Student: The target is a bacterial ribonuclease HI family protein: MTQALKIFCDGGARGNPGPAAIGFVIYNQQGELIHRQGIAIGKATNNVAEYQGVIHSLKWLKQNYLNKYKPTMINFNLDSKLVVNQLSGLFKIKKPHLQKLVLLIKQLERELVVPVTYCYIPREKNYLADQLLNQALDQLMS

The starting minibinder is: QEEEKLRKTVRKLEKKYEKIEEKYPALRKIFERFFKMLKKLKVSEDQIEVIYFAMEFMDLLLKDFMEAAEKGEEPSKQDLAFINDIFRVLEAQQ

Every structure and binding outcome discussed here is computed rather than measured.

The first change is A92M, in helix 4 of a binder with no reliable docking position yet. Is this variant predicted to retain less affinity than the starting design?

Tutor: No, it is predicted to hold far more, and becomes the current lead. The binder now docks, with M92 against target K92, I93 and Q99. Methionine's long, flexible side chain probably supplies packing beyond alanine's reach.

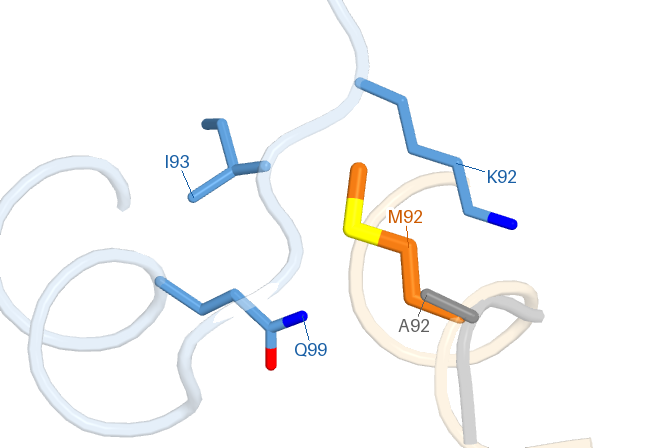
A92M beside target K92, I93 and Q99, with the old side chain gray, the new one orange and target residues blue. The close-ups each come from a single predicted structure, whose polar contacts are dashed; the text counts only contacts that most of the models share.

Student: Next is V50I+L60D+L61Q+F82H. In helix 3, V50 meets target P96 and K100, L60 grazes Q107 and R110, and L61 rests on R110. Helix 4's F82 covers target K106, Q107 and R110. Is this a stronger or weaker predicted binder?

Tutor: A much weaker one, with no dependable pose. Making 60, 61 and 82 polar may dissolve a nonpolar patch against the target's long side chains.

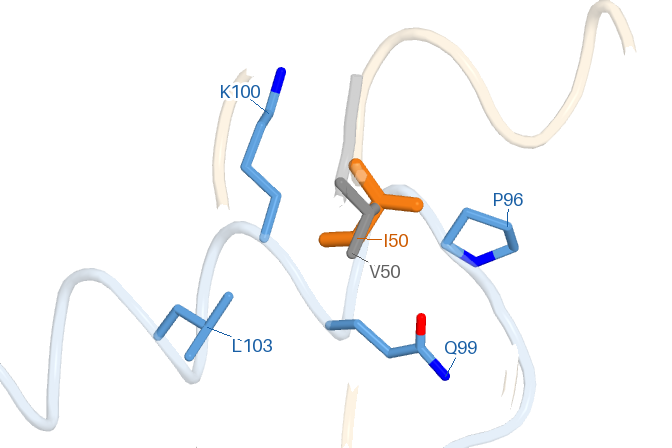
V50I with target P96, Q99, K100 and L103.

Student: Consider V50Q+F53Y+Q78Y+I86Y. Besides V50's contacts, F53 lies on target K100 and L103, Q78 meets R110 and V113, and I86 brushes L103. What's the predicted effect?

Tutor: Negative, strongly so, and the docking becomes uncertain. Extra bulk and polar groups around target L103 may be hard to bury, though no single change can be blamed.

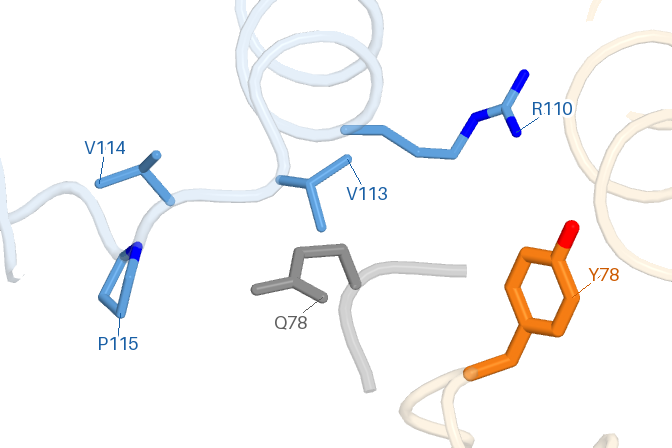
Q78Y, laid onto the earlier pose, with target R110, V113, V114 and P115.

Student: What would you anticipate from A54V+F57N+L61W+Q93Y? A54 skims target L103, F57 covers L103, L104 and Q107, L61 touches R110, and Q93 hydrogen-bonds to Q99.

Tutor: A steep predicted decline, without a settled pose. Asparagine is probably a poor partner for the target's leucines, and the larger residues may crowd the interface.

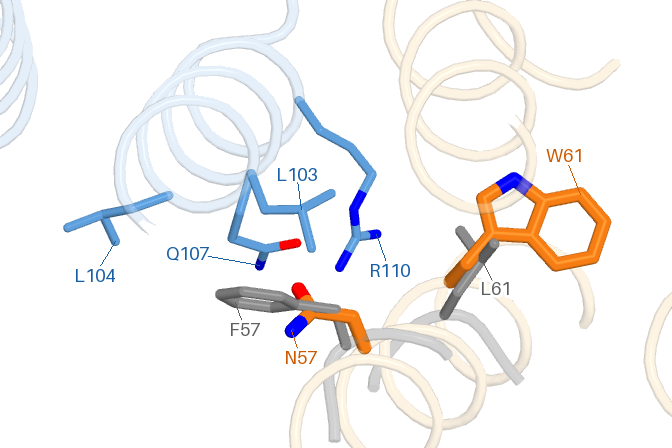
F57N+L61W, laid onto the earlier pose, with target L103, L104, Q107 and R110.

Student: Is Q47N+F57L+L60E+D79N likely to hurt? Loop residue Q47 has no lasting contact, F57 and L60 sit as before, and D79 packs against target R110 and forms a salt bridge with it.

Tutor: No, it is predicted to help, and this variant becomes the current lead. N47 reaches target P96, L57 keeps L103 and Q107, E60 grazes Q107, and N79 hydrogen-bonds to R110. Binder Q78 loses target R110, and M92 loses I93. Leucine may preserve the nonpolar fit with less bulk, but the credit belongs to the whole set.

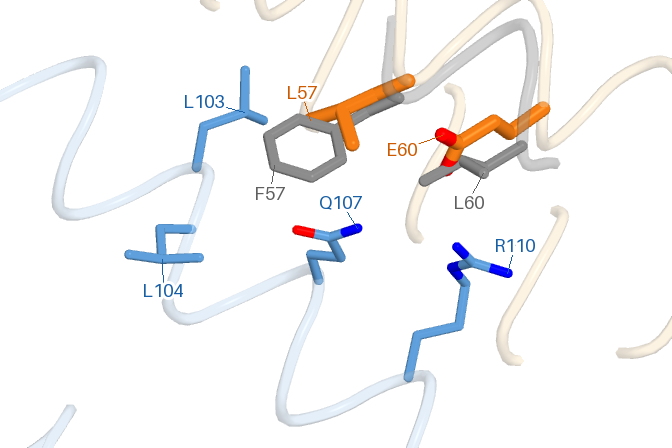
F57L+L60E with target L103, L104, Q107 and R110.

Student: In A26H+D46E+E67K, only loop residue D46 starts with a contact, a faint one with target P96. Does the modelled variant retain less affinity than the current lead?

Tutor: No, it is predicted to retain about the same, so the lead stays. E46 still grazes target P96, while H26 and K67 make no steady contact, which probably explains the tolerance.

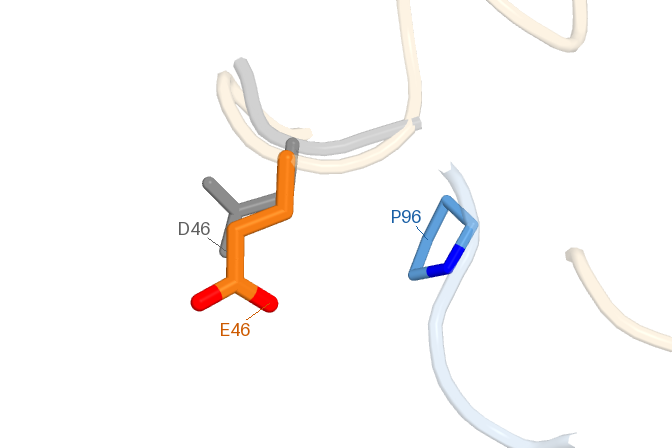
D46E with target P96.

Student: Take A54V+N79V+D85F. A54 lightly touches target L103, N79 hydrogen-bonds to R110, and D85 lies against K106. Stronger or weaker, by prediction?

Tutor: Far weaker. F85 spreads over target V102, L103 and K106, and binder R88 gains a hydrogen bond to the backbone of target G89. But V54 still only skims L103, and V79 cannot hydrogen-bond to R110. That loss, and removing an acid beside target K106, may outweigh the added packing.

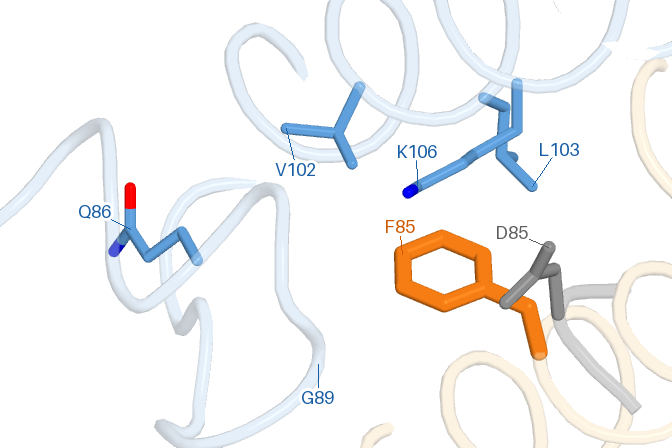
D85F with target Q86, G89, V102, L103 and K106.

Student: What's the computed effect of N47I+N79E+R88Y? N47 rests on target P96, N79 bonds to R110, and R88 brushes G89 and F91.

Tutor: Sharply negative. I47 keeps target P96, Y88 grazes K92, and binder V89 gains Q99, but D85 loses K106. E79 only brushes target R110 despite its opposite charge. Since aspartate and asparagine both engage that arginine, glutamate may simply be too long.

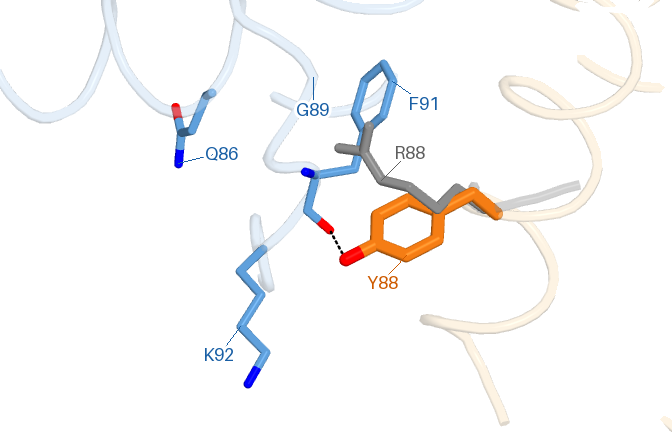
R88Y with target Q86, G89, F91 and K92.

Student: None of the residues replaced in K42E+L80V+F87Y touches the target steadily. What outcome would you expect?

Tutor: A predicted decline. The new residues also make no steady contact, and binder M92 even regains target I93. The contacts don't explain this result; altered packing within the binder is one possibility.

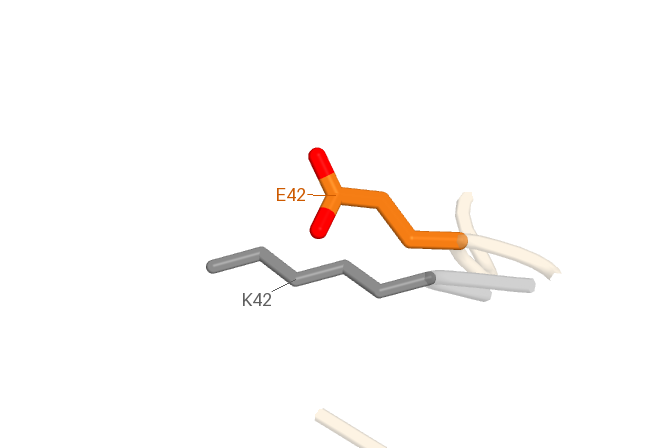
K42E, with no target residue near enough to draw.

Student: Would F53V+L61W+F82Q+R88S be likely to hurt? F53 covers target K100, L103 and L104, L61 meets R110, F82 spans K106, Q107 and R110, and R88 skims G89 and F91.

Tutor: Yes, badly: the prediction no longer places the binder reliably. Losing both phenylalanines probably strips away much of the surface that packs along the target helix.

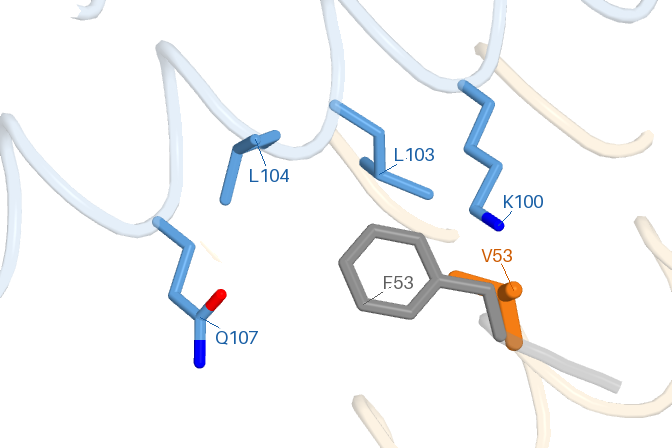
F53V, laid onto the earlier pose, with target K100, L103, L104 and Q107.

Student: Now L6I+P75A+Q93N. L6 in helix 1 and P75 in a loop have no regular target contact, while Q93 hydrogen-bonds to target Q99. Is less affinity predicted?

Tutor: No, more is predicted, and this becomes the current lead. N93 keeps the bond to target Q99, and binder Q78 regains R110. I6 and A75 make no steady contact. The shorter amide or the altered loop may seat helix 4 better, but their effects can't be separated.

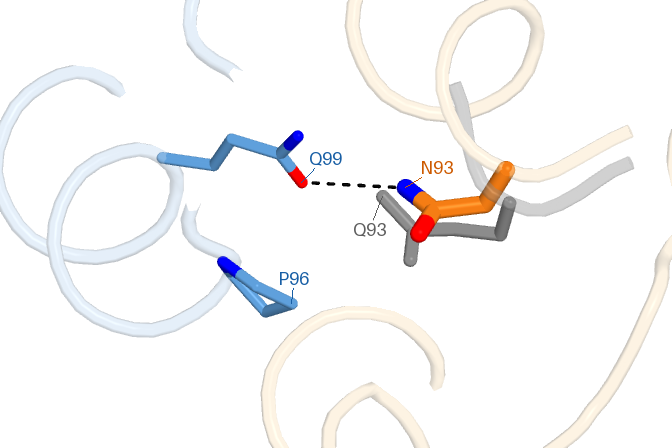
Q93N with target P96 and Q99.

Student: In D46R+L57K+D85K+R88K, D46 grazes target P96, L57 meets L103 and Q107, D85 touches K106, and R88 now has no stable contact. Is the modelled binder stronger or weaker?

Tutor: Much weaker, with no trustworthy pose. The added positive charge probably repels a target face carrying K100, K106 and R110, and lysine at 57 would put a charge beside target L103.

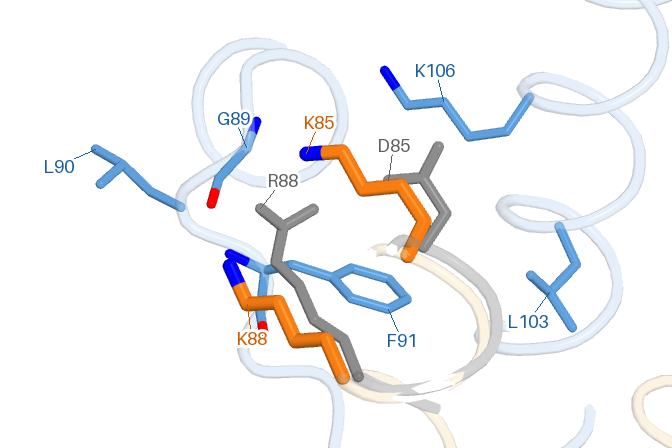
D85K+R88K, laid onto the earlier pose, with target G89, L90, F91, L103 and K106.

Student: And the predicted effect of L57M+E60Y+R88V? L57 lies on target L103 and Q107, E60 brushes Q107, and R88 makes no steady contact.

Tutor: Negative. M57 keeps leucine's partners, Y60 skims target Q107 and R110, and V88 adds no contact. Binder F82 gains target L103, while Q78 loses R110. Trading an acid for a bulky ring near that arginine may be the cost.

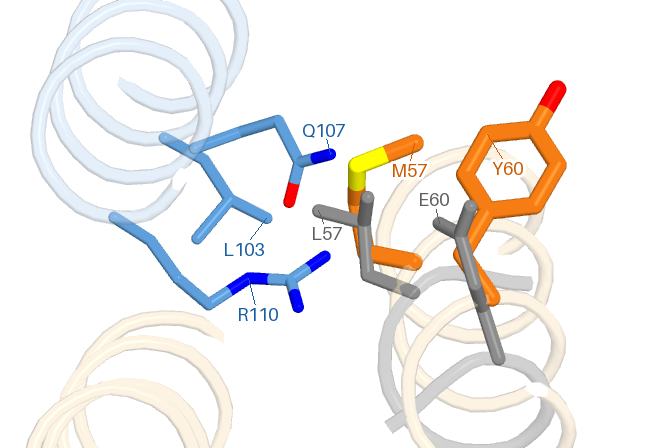
L57M+E60Y with target L103, Q107 and R110.

Student: What would you anticipate for A54K+L61V+Q78H+N79L? A54 grazes target L103, L61 and Q78 lie against R110, Q78 also meets V113, and N79 hydrogen-bonds to R110.

Tutor: A large predicted decline, and the docking is uncertain. Much of the binder's cradle around target R110 changes at once, and lysine may be too long and charged for alanine's place.

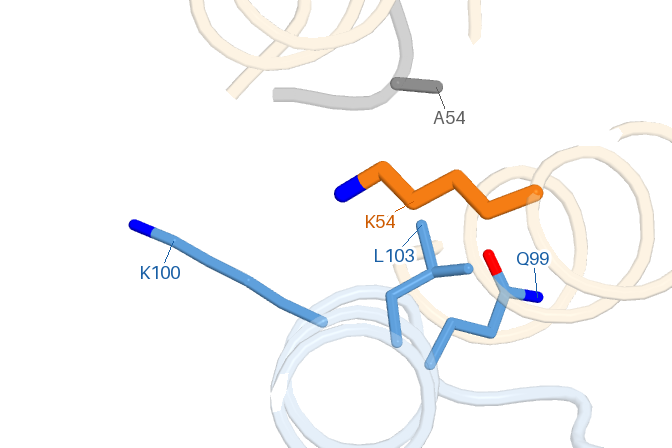
A54K, laid onto the earlier pose, with target Q99, K100 and L103.

Student: Is L57Y+F82W+D85S+R88A likely to hurt? L57 contacts target L103 and Q107, F82 covers K106, Q107 and R110, D85 meets K106, and R88 has no lasting partner.

Tutor: Yes, it is predicted to hurt greatly, leaving no clear pose. Binder positions 57 and 82 both border target Q107, so enlarging them together may overfill that space. Serine also removes the acid near target K106.

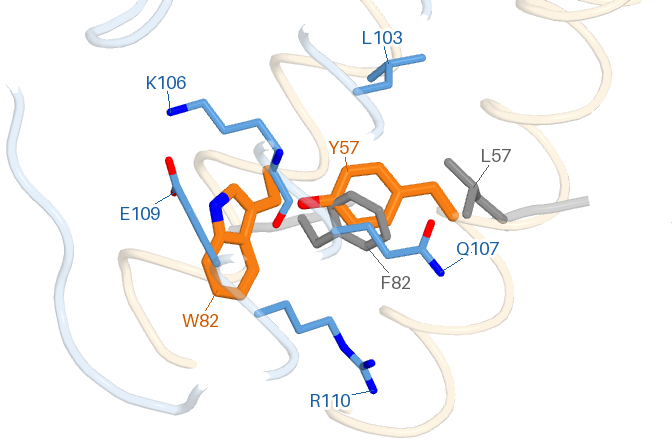
F82W+L57Y with target L103, K106, Q107, E109 and R110.

Student: With D46G+L61T+F82Y+D85F, D46 starts out brushing target P96, L61 on R110, F82 across K106, Q107 and R110, and D85 on K106. Is the variant expected to retain less affinity?

Tutor: Yes, far less is predicted, and no firm pose emerges. Threonine shortens the reach toward target R110, tyrosine adds a hydroxyl that may not fit, and two acids disappear. Any of these could contribute.

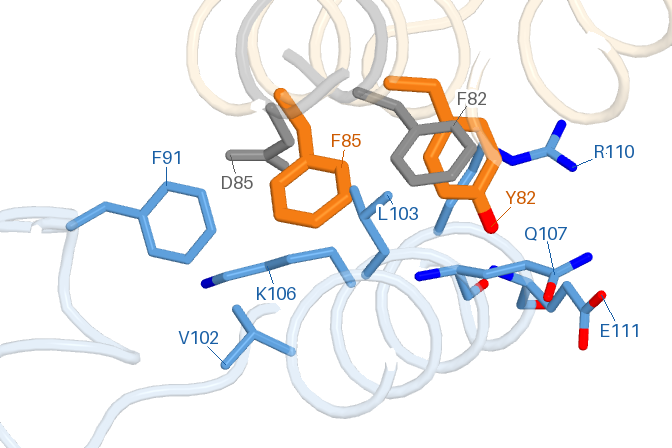
F82Y+D85F, laid onto the earlier pose, with target F91, V102, L103, K106, Q107, R110 and E111.

Student: Q1G+E22D+E67K replaces residues without steady target contacts. Is it a stronger or weaker predicted binder?

Tutor: A weaker one. The replacements make no steady contact either, so the interface offers no explanation. E67K also appears in a neutral variant, which argues against blaming it alone.

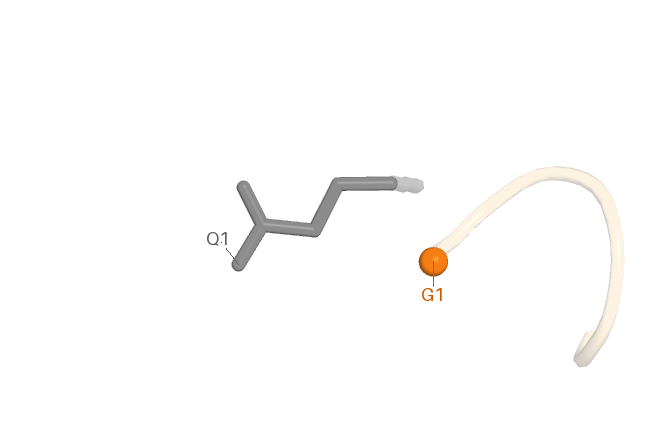
Q1G, with the old binder laid onto the new pose and no target residue near enough to draw.

Student: What's the predicted effect of D46E alone, where the aspartate just grazes target P96?

Tutor: Neutral, so the lead stays. Glutamate keeps the charge and the same faint contact, suggesting that its extra length matters little at this edge.

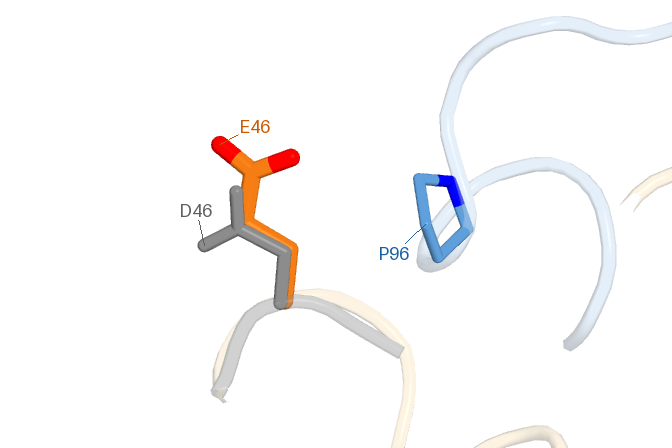
D46E with target P96.

Student: Which design is best overall, and what does this target want?

Tutor: The best carries A92M, Q47N+F57L+L60E+D79N and L6I+P75A+Q93N, and is predicted to bind far better than the start, with a confidently modelled interface.

Its sequence is: QEEEKIRKTVRKLEKKYEKIEEKYPALRKIFERFFKMLKKLKVSEDNIEVIYFAMELMDELLKDFMEAAEKGEEASKQNLAFINDIFRVLEMNQ

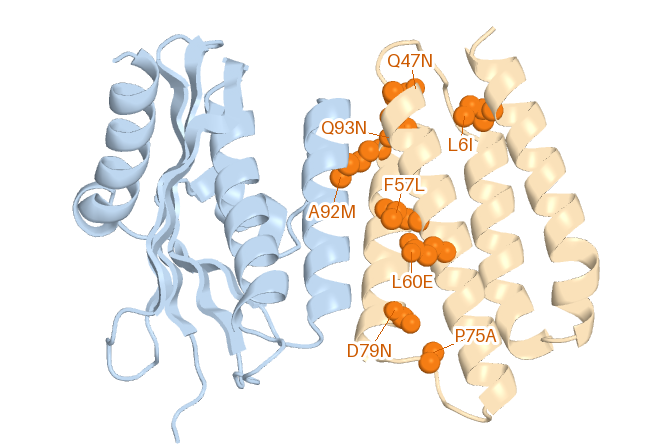
The final complex, with the target pale blue, the binder pale orange and the changed side chains as orange spheres.

The predictions favor nonpolar side chains from binder helices 3 and 4 along the target helix running from P96 to R110. V50, F53, L57 and V89 cover the stretch from target P96 to Q107, while L61 and F82 pack against R110. Methionine at 92, against target K92 and Q99, is the only gain traced to a single change.

Around that core, they favor acids and amides. Binder E49 and D64 form salt bridges with target K100 and R110, and D85 lies against K106. Short amides at 79 and 93 hydrogen-bond to target R110 and Q99, while N47 rests on P96 and Q78 on R110 and V113.

They disfavor added positive charge on this face, polar residues in the core, anything larger than alanine at 54, and replacing F53, L61, F82 or D85, although those warnings all come from combined changes. Even residues without target contacts need care, since changing them can shift predicted binding.